# Reading a nanobody interface on a cobalt chelatase: greasy helix, charged rim

The target is a cobalt chelatase from Gemmatimonadota, possibly one domain of it; enzymes of this kind insert cobalt during cobalamin (vitamin B12) synthesis. The chemical problem is a mixed surface. V89, V92 and L93 of the target offer a nonpolar patch on a helix, but acids (E41, E85, E90) and a base (R37) sit around it. A binder has to bury greasy side chains there and still satisfy the charges. Structures and binding outcomes here all come from computation; nothing was measured.

Target sequence: MFPCTTRRHAFAQFLVCASGCCCGRTDKGKPAVPVSRLKTEWRARRLNPRVQLTIAECLGPCDLVNVVAVFSDDDPIWLGGLVEEQSFVELVLWATASRDASQLLPLPPTLQPHRFQRFTAPPPSPELL

The binder is a nanobody, numbered sequentially along the chain shown rather than by an antibody scheme.

Starting binder sequence: QVQLVESGGGSVQAGGSLRLSCAASGNAFRLIYMGWFRQGPGKEREGVASINTFTDSTYYTDSVKGRFTISQDNAKNTIYLQMNSLKPEDTAMYFCAGVTRRPRNYLAPENYDYWGRGTQVTVSS

A model of the two together, with the target as the first chain:
Amino acid sequence: MFPCTTRRHAFAQFLVCASGCCCGRTDKGKPAVPVSRLKTEWRARRLNPRVQLTIAECLGPCDLVNVVAVFSDDDPIWLGGLVEEQSFVELVLWATASRDASQLLPLPPTLQPHRFQRFTAPPPSPELL
Amino acid sequence: QVQLVESGGGSVQAGGSLRLSCAASGNAFRLIYMGWFRQGPGKEREGVASINTFTDSTYYTDSVKGRFTISQDNAKNTIYLQMNSLKPEDTAMYFCAGVTRRPRNYLAPENYDYWGRGTQVTVSS
Repeated sequence: MFPCTTRRHAFAQFLVCASGCCCGRTDKGKPAVPVSRLKTEWRARRLNPRVQLTIAECLGPCDLVNVVAVFSDDDPIWLGGLVEEQSFVELVLWATASRDASQLLPLPPTLQPHRFQRFTAPPPSPELL
Repeated sequence: QVQLVESGGGSVQAGGSLRLSCAASGNAFRLIYMGWFRQGPGKEREGVASINTFTDSTYYTDSVKGRFTISQDNAKNTIYLQMNSLKPEDTAMYFCAGVTRRPRNYLAPENYDYWGRGTQVTVSS
């Protein structure tokens, strides 16, 4: 039991990288992130707060532009290389279906190729780094 | 299934203006690109203007640049073509089209999968 609580419970949060050196900087040759369209769809579909959209600055994996992290009561799902508009269509549909199911549904097959391991396991030997 | 319905066609004097609308229904959210195409008497269908529905990037054939403006309203799943300074050679059947992927040529009819029935635009001299 955690002593700090919230009344804004959600079952999923989509953290979308949209600015910074690795995201959405088409002026620097980076693939576009359709932030305005995502916000419009989240509003029209009434996804917040149960499936929360959060627009963020750089999330770290700059080599895998564009990046989205999806948090839930399970381990986070990290997605990278989201360069096609179709990938964002699938994100919106996944979020919508998850809201309808009142739980984060499994990662859609169309997004599986974008999944990556964000964190390294602890090293198995005393030789670090 | 996507359905596209055009409206706003009609007859106008040279130099006049018209605004075309295309309402998309059904699974329209999946349309990545939409555009306007036209076919004059005895001619092949040609691209006029297209828009990326996610980024608002627009593309125009040379003969309409500066005269026509494509735009959209995502909340209504509708695209528009504002046609100003109309000329008799703009007379054609105008078609709305859409596709669920990024086309290799944004103004090539063969790259679009969904089509409306068209609306006639006639420009008299």

In the starting model, binder F29 (CDR1) lies against target R37, E41, V89, V92 and L93. Nearby, R30 forms a salt bridge with E90, and I32 rests on E85. In CDR2, N52 hydrogen-bonds to E85, the backbone of T53 hydrogen-bonds to R37, and F54 covers P34, R37, E85 and V89. Framework N74 touches R37, and R102 in CDR3 forms a salt bridge with E85. This design is the first current lead.

## 1. F to P at 29, N to Y at 52, T to R at 100, R to T at 102

These mutations touch all three loops. F29 fills the greasy patch, N52 and R102 both engage E85, and T100 (CDR3) makes only slight contact with Q86.

Predicted affinity is far lower, so the current lead stays. The model can't place this variant confidently, which leaves no new contacts to read. One plausible factor is that threonine at 102 has no charge to pair with E85, but four mutations came together and none can be blamed alone.

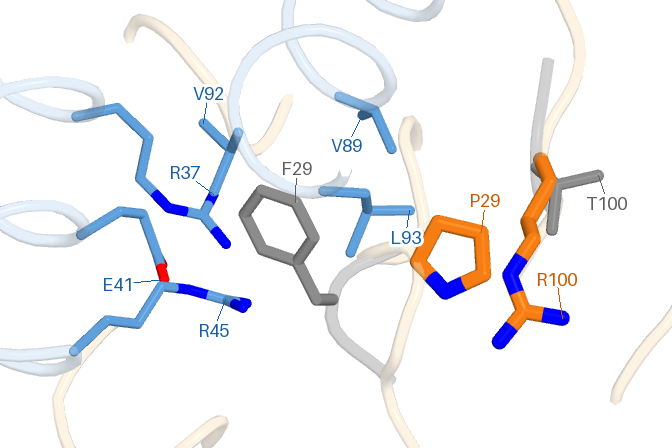
F29P and T100R near target R37, E41, R45, V89, V92 and L93, with the old side chain gray, the new one orange and target residues blue; the variant is laid onto the earlier design's pose. Here and below, any dashes link polar atoms that lie close in one sampled model; a bond that most other predictions lack is treated as absent in the text.

## 2. F to L at 29, N to H at 52, F to L at 54, T to S at 100

Here both CDR2 contact residues change, along with F29 and the marginal T100. F54 is the aromatic ring over P34, R37, E85 and V89.

The set is strongly disfavored by the calculation, and the lead is unchanged. Again there is no reliable placement. Leucine is nonpolar like phenylalanine but smaller, so two such swaps may leave less surface covered; the histidine could matter just as much.

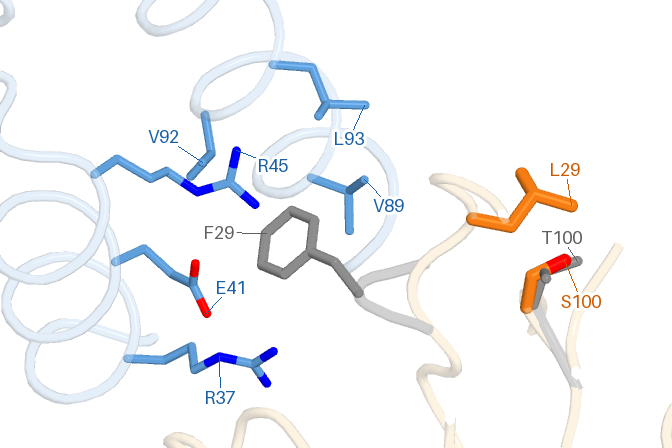
F29L and T100S near target R37, E41, R45, V89, V92 and L93, with the variant laid onto the earlier design's pose.

## 3. F to Y at 29, R to M at 30, F to Y at 54, R to K at 102

Both phenylalanines gain a hydroxyl, R30 (paired with E90) becomes neutral, and R102 (paired with E85) becomes lysine, which keeps the positive charge.

This variant is predicted to bind much more weakly, and the lead holds. No dependable contacts emerge. Methionine can't replace the salt bridge to E90, which is a likely cost, though the round doesn't separate it from the others.

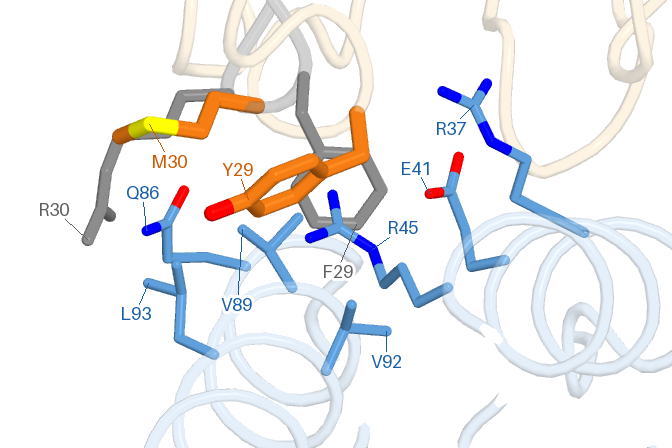
F29Y and R30M near target R37, E41, R45, Q86, V89, V92 and L93.

## 4. F to Y at 29, R to S at 30, I to V at 32, T to S at 53

Tyrosine replaces F29 on the nonpolar patch, serine replaces the arginine facing E90, and valine trims the isoleucine resting on E85. At 53, the threonine's contact with R37 comes from its backbone, not its side chain.

Predicted affinity drops by a wide margin; nothing is carried forward. The interface isn't resolved with confidence. Loss of positive charge opposite E90 is a reasonable suspect, as it was with methionine, but still an unisolated one.

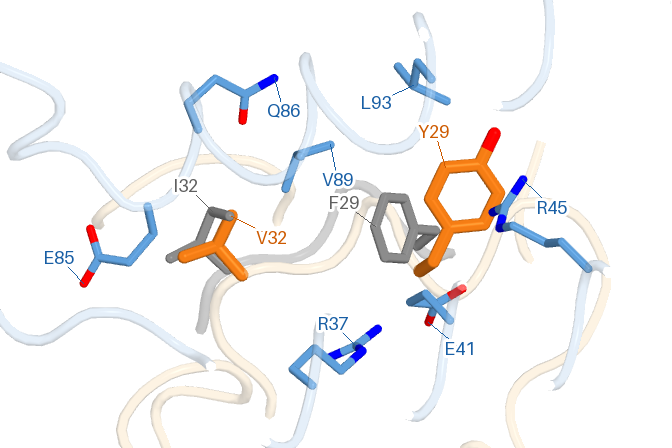
F29Y and I32V near target R37, E41, R45, E85, Q86, V89 and L93.

## 5. F to E at 29, T to S at 53

Only two positions move. F29 is the ring against V89, V92 and L93, with E41 and R37 alongside; T53 offers its backbone to R37.

The calculation disfavors the pair heavily, and the current lead remains. The model gives no trustworthy pose. Glutamate puts a negative charge where the target is largely nonpolar and where E41 is also acidic, which probably hurts, although the serine came with it.

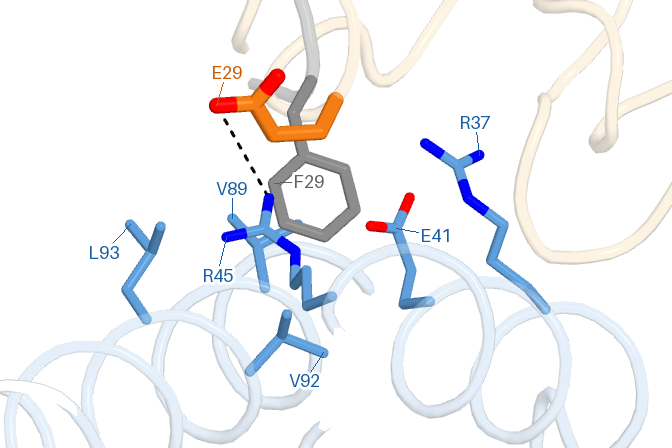
F29E near target R37, E41, R45, V89, V92 and L93.

## 6. I to Q at 32, F to Y at 54, T to L at 55, R to Y at 102

I32 and R102 both meet E85, and F54 spans P34 to V89. T55, in CDR2, has no steady contact with the target.

This combination is predicted to bind far more weakly than the lead, which stays as it was. The new side chains can't be placed reliably. Tyrosine at 102 is neutral and so can't keep the salt bridge to E85, a likely contributor; what leucine at 55 does is hidden by its companions.

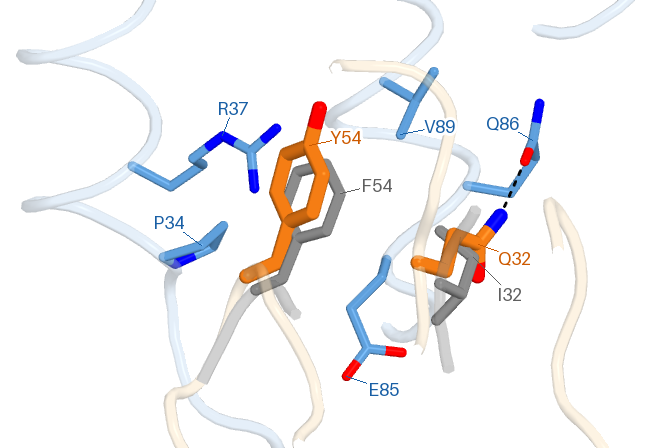
F54Y and I32Q near target P34, R37, E85, Q86 and V89.

## 7. N to D at 52, R to P at 102

Both mutations fall on E85's partners: N52 supplies a hydrogen bond and R102 a salt bridge.

Predicted affinity is much lower, with no change of lead. No confident arrangement is available. Charge offers a simple inference: the binder gains a negative group and loses a positive one beside a target glutamate. Which of the two costs more is unknown.

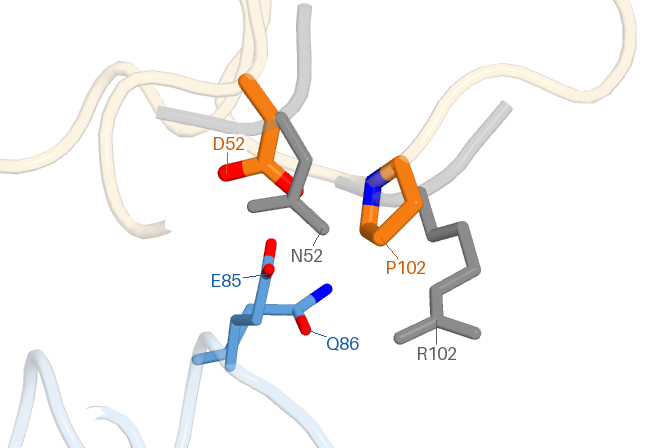
N52D and R102P near target E85 and Q86.

## 8. N to Y at 52, T to I at 55

N52 hydrogen-bonds to E85 and also lies against it, while T55 has no steady partner. The mutations make both positions bulkier.

The pair is heavily disfavored by the calculation, and the lead survives. The model doesn't settle on a pose. Tyrosine is much larger than asparagine and may not fit the same space beside E85, but isoleucine at 55 can't be cleared.

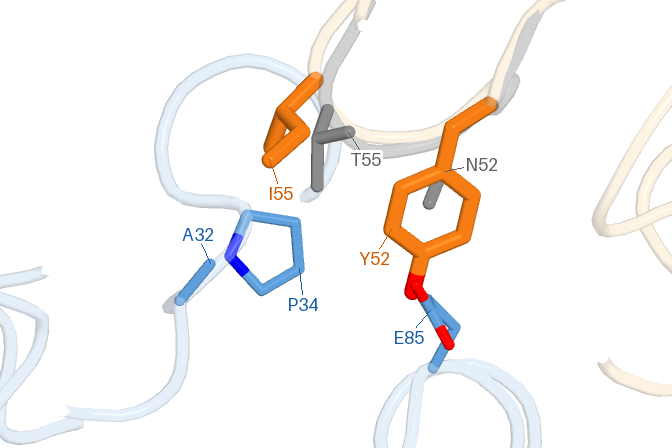
T55I and N52Y near target A32, P34 and E85, with the variant laid onto the earlier design's pose.

## 9. R to L at 30, F to D at 54

Leucine replaces the arginine paired with E90, and aspartate replaces the aromatic ring over P34, R37, E85 and V89.

The result is a large predicted loss of affinity; the lead is kept. Contacts can't be read with confidence. Aspartate gives up nonpolar cover over P34 and V89, and its charge matches that of E85, so a penalty is unsurprising. Leucine at 30 also removes a charge pair.

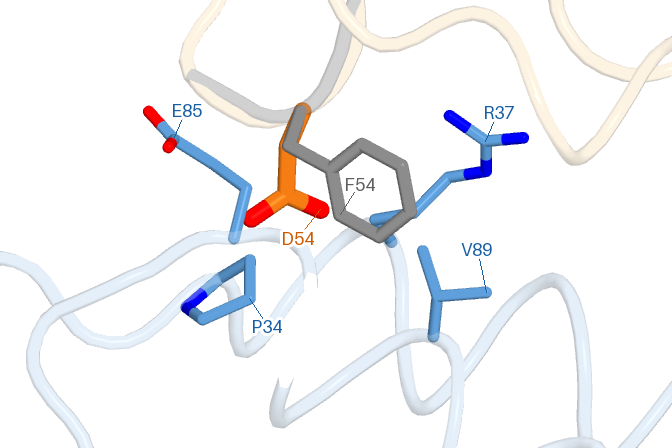
F54D near target P34, R37, E85 and V89, with the variant laid onto the earlier design's pose.

## 10. F to L at 29, T to V at 53, F to Y at 54, T to L at 55

This round reworks the tip of CDR2 and the CDR1 residue on the greasy patch. F29 touches R37, E41, V89, V92 and L93; T53 uses its backbone to reach R37; F54 covers P34, R37, E85 and V89; T55 has no steady contact.

Predicted affinity is higher, and all four mutations carry forward into a new current lead. L29 keeps its contacts except the one with R37. V53 retains the backbone hydrogen bond, and Y54 touches the same residues as F54. The clear addition is L55, now against A32, P34 and E85. Its nonpolar side chain plausibly suits A32 and P34, though the round doesn't isolate it.

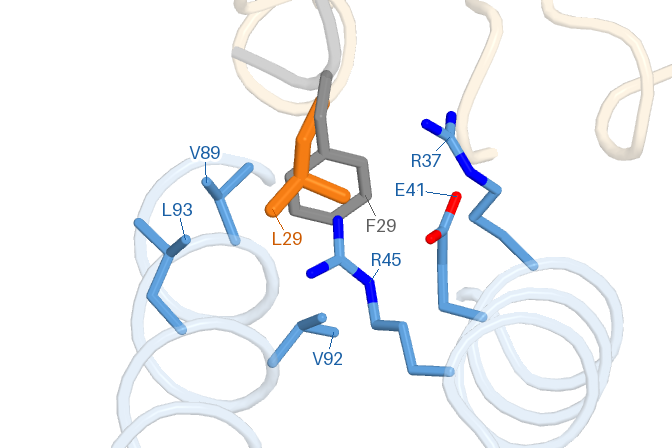
F29L near target R37, E41, R45, V89, V92 and L93.

## 11. V to T at 53, Y to F at 54

These mutations restore the starting residues at both positions, while L29 and L55 stay. V53 holds R37 through its backbone, and Y54 lies over P34, R37, E85 and V89.

The variant is predicted to bind more tightly, so it becomes the current lead. T53 and F54 keep the very contacts their predecessors had. Elsewhere, I32 gains Q86 and L55 lets go of E85. Losing the tyrosine hydroxyl may suit the nonpolar part of this surface, but the listed contacts don't really explain the gain or divide it between the two mutations.

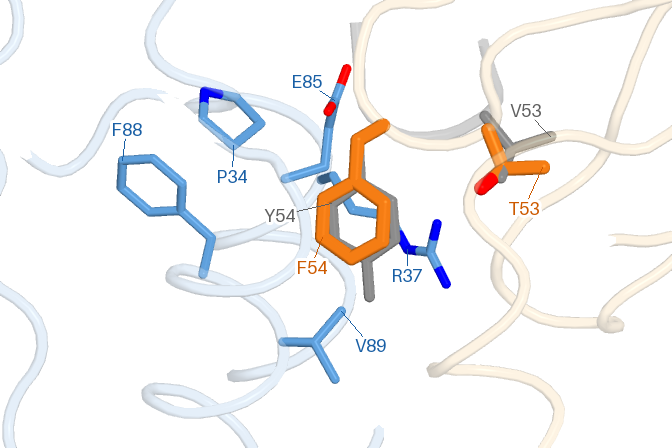
Y54F and V53T near target P34, R37, E85, F88 and V89.

## 12. L to F at 29, R to G at 30, I to L at 32, T to K at 58

In the current lead, L29 touches E41, V89, V92 and L93, R30 pairs with E90, and I32 meets E85 and Q86. T58 (CDR2) has no steady contact.

Predicted affinity is far lower, and the lead stands. This time the pose is readable. F29 regains R37, but G30 contacts nothing, L32 loses Q86, and K58 finds no steady partner. L55 recovers E85, while the backbone hydrogen bond from T100 to Q86 disappears. The lost charge pair with E90 is a likely part of the cost.

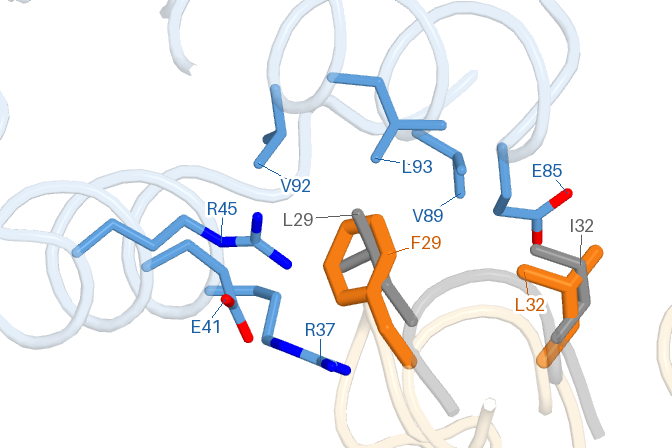
L29F and I32L near target R37, E41, R45, E85, V89, V92 and L93.

## 13. I to P at 32, N to E at 52, T to K at 53, F to Y at 54

I32 rests on E85 and Q86, N52 hydrogen-bonds to E85, T53 reaches R37 through its backbone, and F54 covers P34, R37, E85 and V89.

The calculation strongly disfavors the set, and none of it is kept. The model offers no confident contacts. Like charges are the plainest concern: glutamate at 52 would face target E85, and lysine at 53 would sit near target R37.

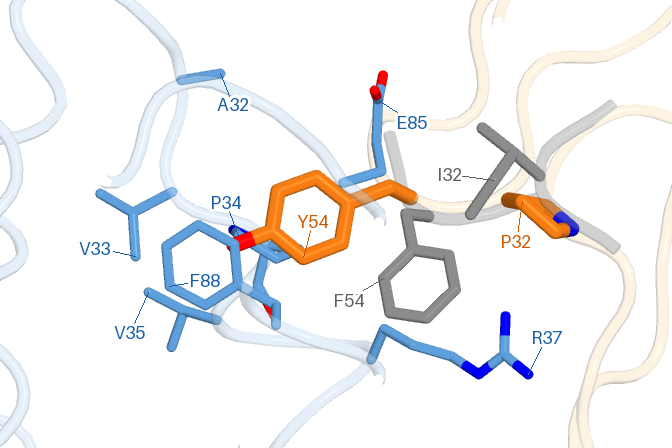
F54Y and I32P near target A32, V33, P34, V35, R37, E85 and F88, with the variant laid onto the earlier design's pose.

## 14. I to L at 32, R to T at 101

I32 contacts E85 and Q86. R101, in CDR3, makes only passing contact with Q86.

This pair is predicted to bind much more weakly; the lead is unchanged. L32 keeps E85 but not Q86, T101 has no steady contact, and the T100 backbone hydrogen bond to Q86 is gone, though L55 regains E85. Weaker engagement of Q86 may explain the drop. Round 12 shared I32L and the same Q86 losses, which is suggestive, not proof.

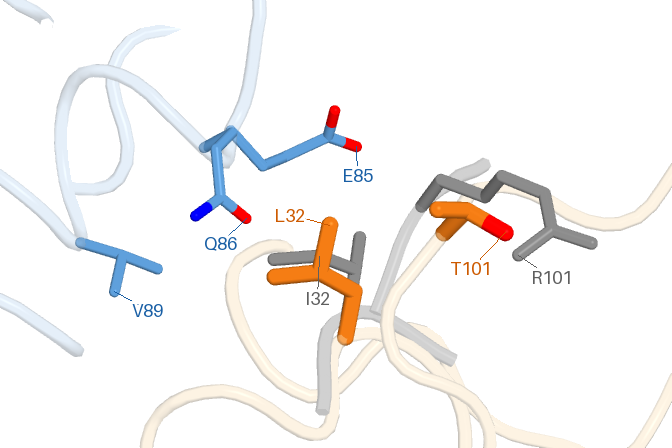
I32L and R101T near target E85, Q86 and V89.

## 15. L to F at 29, N to D at 111

L29 lies against E41, V89, V92 and L93. N111, in CDR3, has no steady contact with the target.

Predicted affinity is lower, a plain loss rather than a large one, and the lead remains. F29 keeps all of leucine's contacts and adds R37, while D111 still touches nothing steadily. The contacts therefore don't explain the result. Leucine may simply suit the patch better by size, but the new charge at 111 could also be responsible.

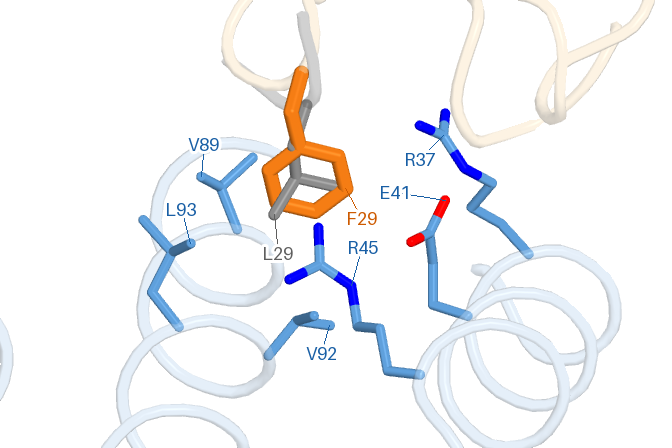
L29F near target R37, E41, R45, V89, V92 and L93.

## 16. L to P at 29, F to L at 54

Both positions provide nonpolar cover: L29 over V89, V92 and L93, and F54 over P34 and V89, where it also touches R37 and E85.

The variant is predicted to bind far more weakly and isn't adopted. Its pose is unreliable. Proline and leucine are each smaller than the residue they replace, so reduced nonpolar cover is a fair inference, with no way to apportion it.

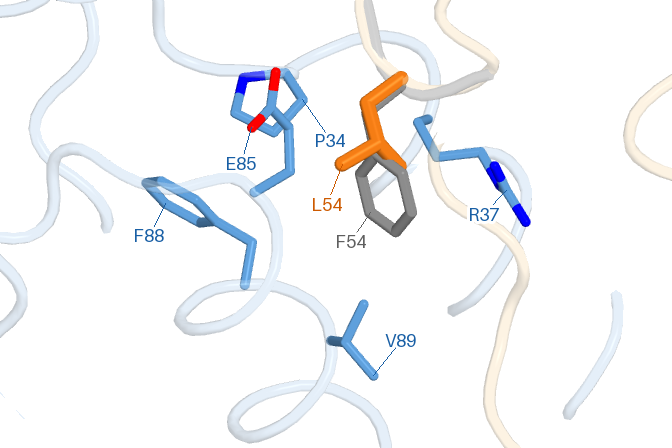
F54L near target P34, R37, E85, F88 and V89, with the variant laid onto the earlier design's pose.

## The final design and what this target wants

The best design overall is the lead from round 11. It differs from the start only by F29L and T55L, and its predicted affinity is far higher. Confidence in its modelled interface is moderate.

Final binder sequence: QVQLVESGGGSVQAGGSLRLSCAASGNALRLIYMGWFRQGPGKEREGVASINTFLDSTYYTDSVKGRFTISQDNAKNTIYLQMNSLKPEDTAMYFCAGVTRRPRNYLAPENYDYWGRGTQVTVSS

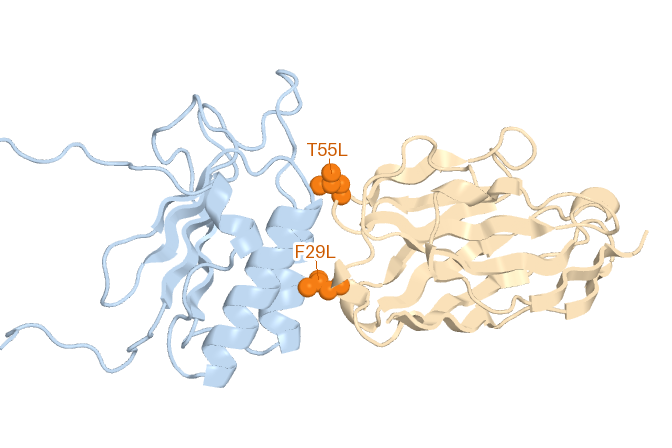
The whole final complex, with the target pale blue, the binder pale orange and the side chains that differ from the start shown as orange spheres.

The predictions favor a nonpolar side chain at 29, against V89, V92 and L93. Leucine looks better than phenylalanine, though other mutations came with every comparison; tyrosine, glutamate and proline appear only in losing sets. At 55, leucine adds nonpolar contact with A32 and P34. It failed in round 6 in other company, so it isn't sufficient by itself, and isoleucine was tested only alongside N52Y.

Position 54 favors an aromatic. Phenylalanine is in the best design, and tyrosine was tolerated in one improved lead; leucine and aspartate occur only in large losses. Position 53 works through its backbone, and both threonine and valine keep that hydrogen bond to R37.

The acids call for positive charge: R30 for E90 and R102 for E85. Every set that replaced either one fell far behind, including the set with lysine at 102, but none tested the change alone. Asparagine at 52 is similarly favored beside E85, where tyrosine, histidine, aspartate and glutamate all came with large losses. Isoleucine at 32 supports E85 and Q86, and even the close relatives valine and leucine appeared only in losing sets. T100 adds a backbone hydrogen bond to Q86, which is worth preserving, and unchanged N74 touches R37.

What the predictions advise against is acidic groups near E85 or on the greasy patch, neutral replacements for the two arginines, and proline at 29, 32 or 102. Since most mutations arrived in groups, these are well-supported preferences, not proven single-residue effects.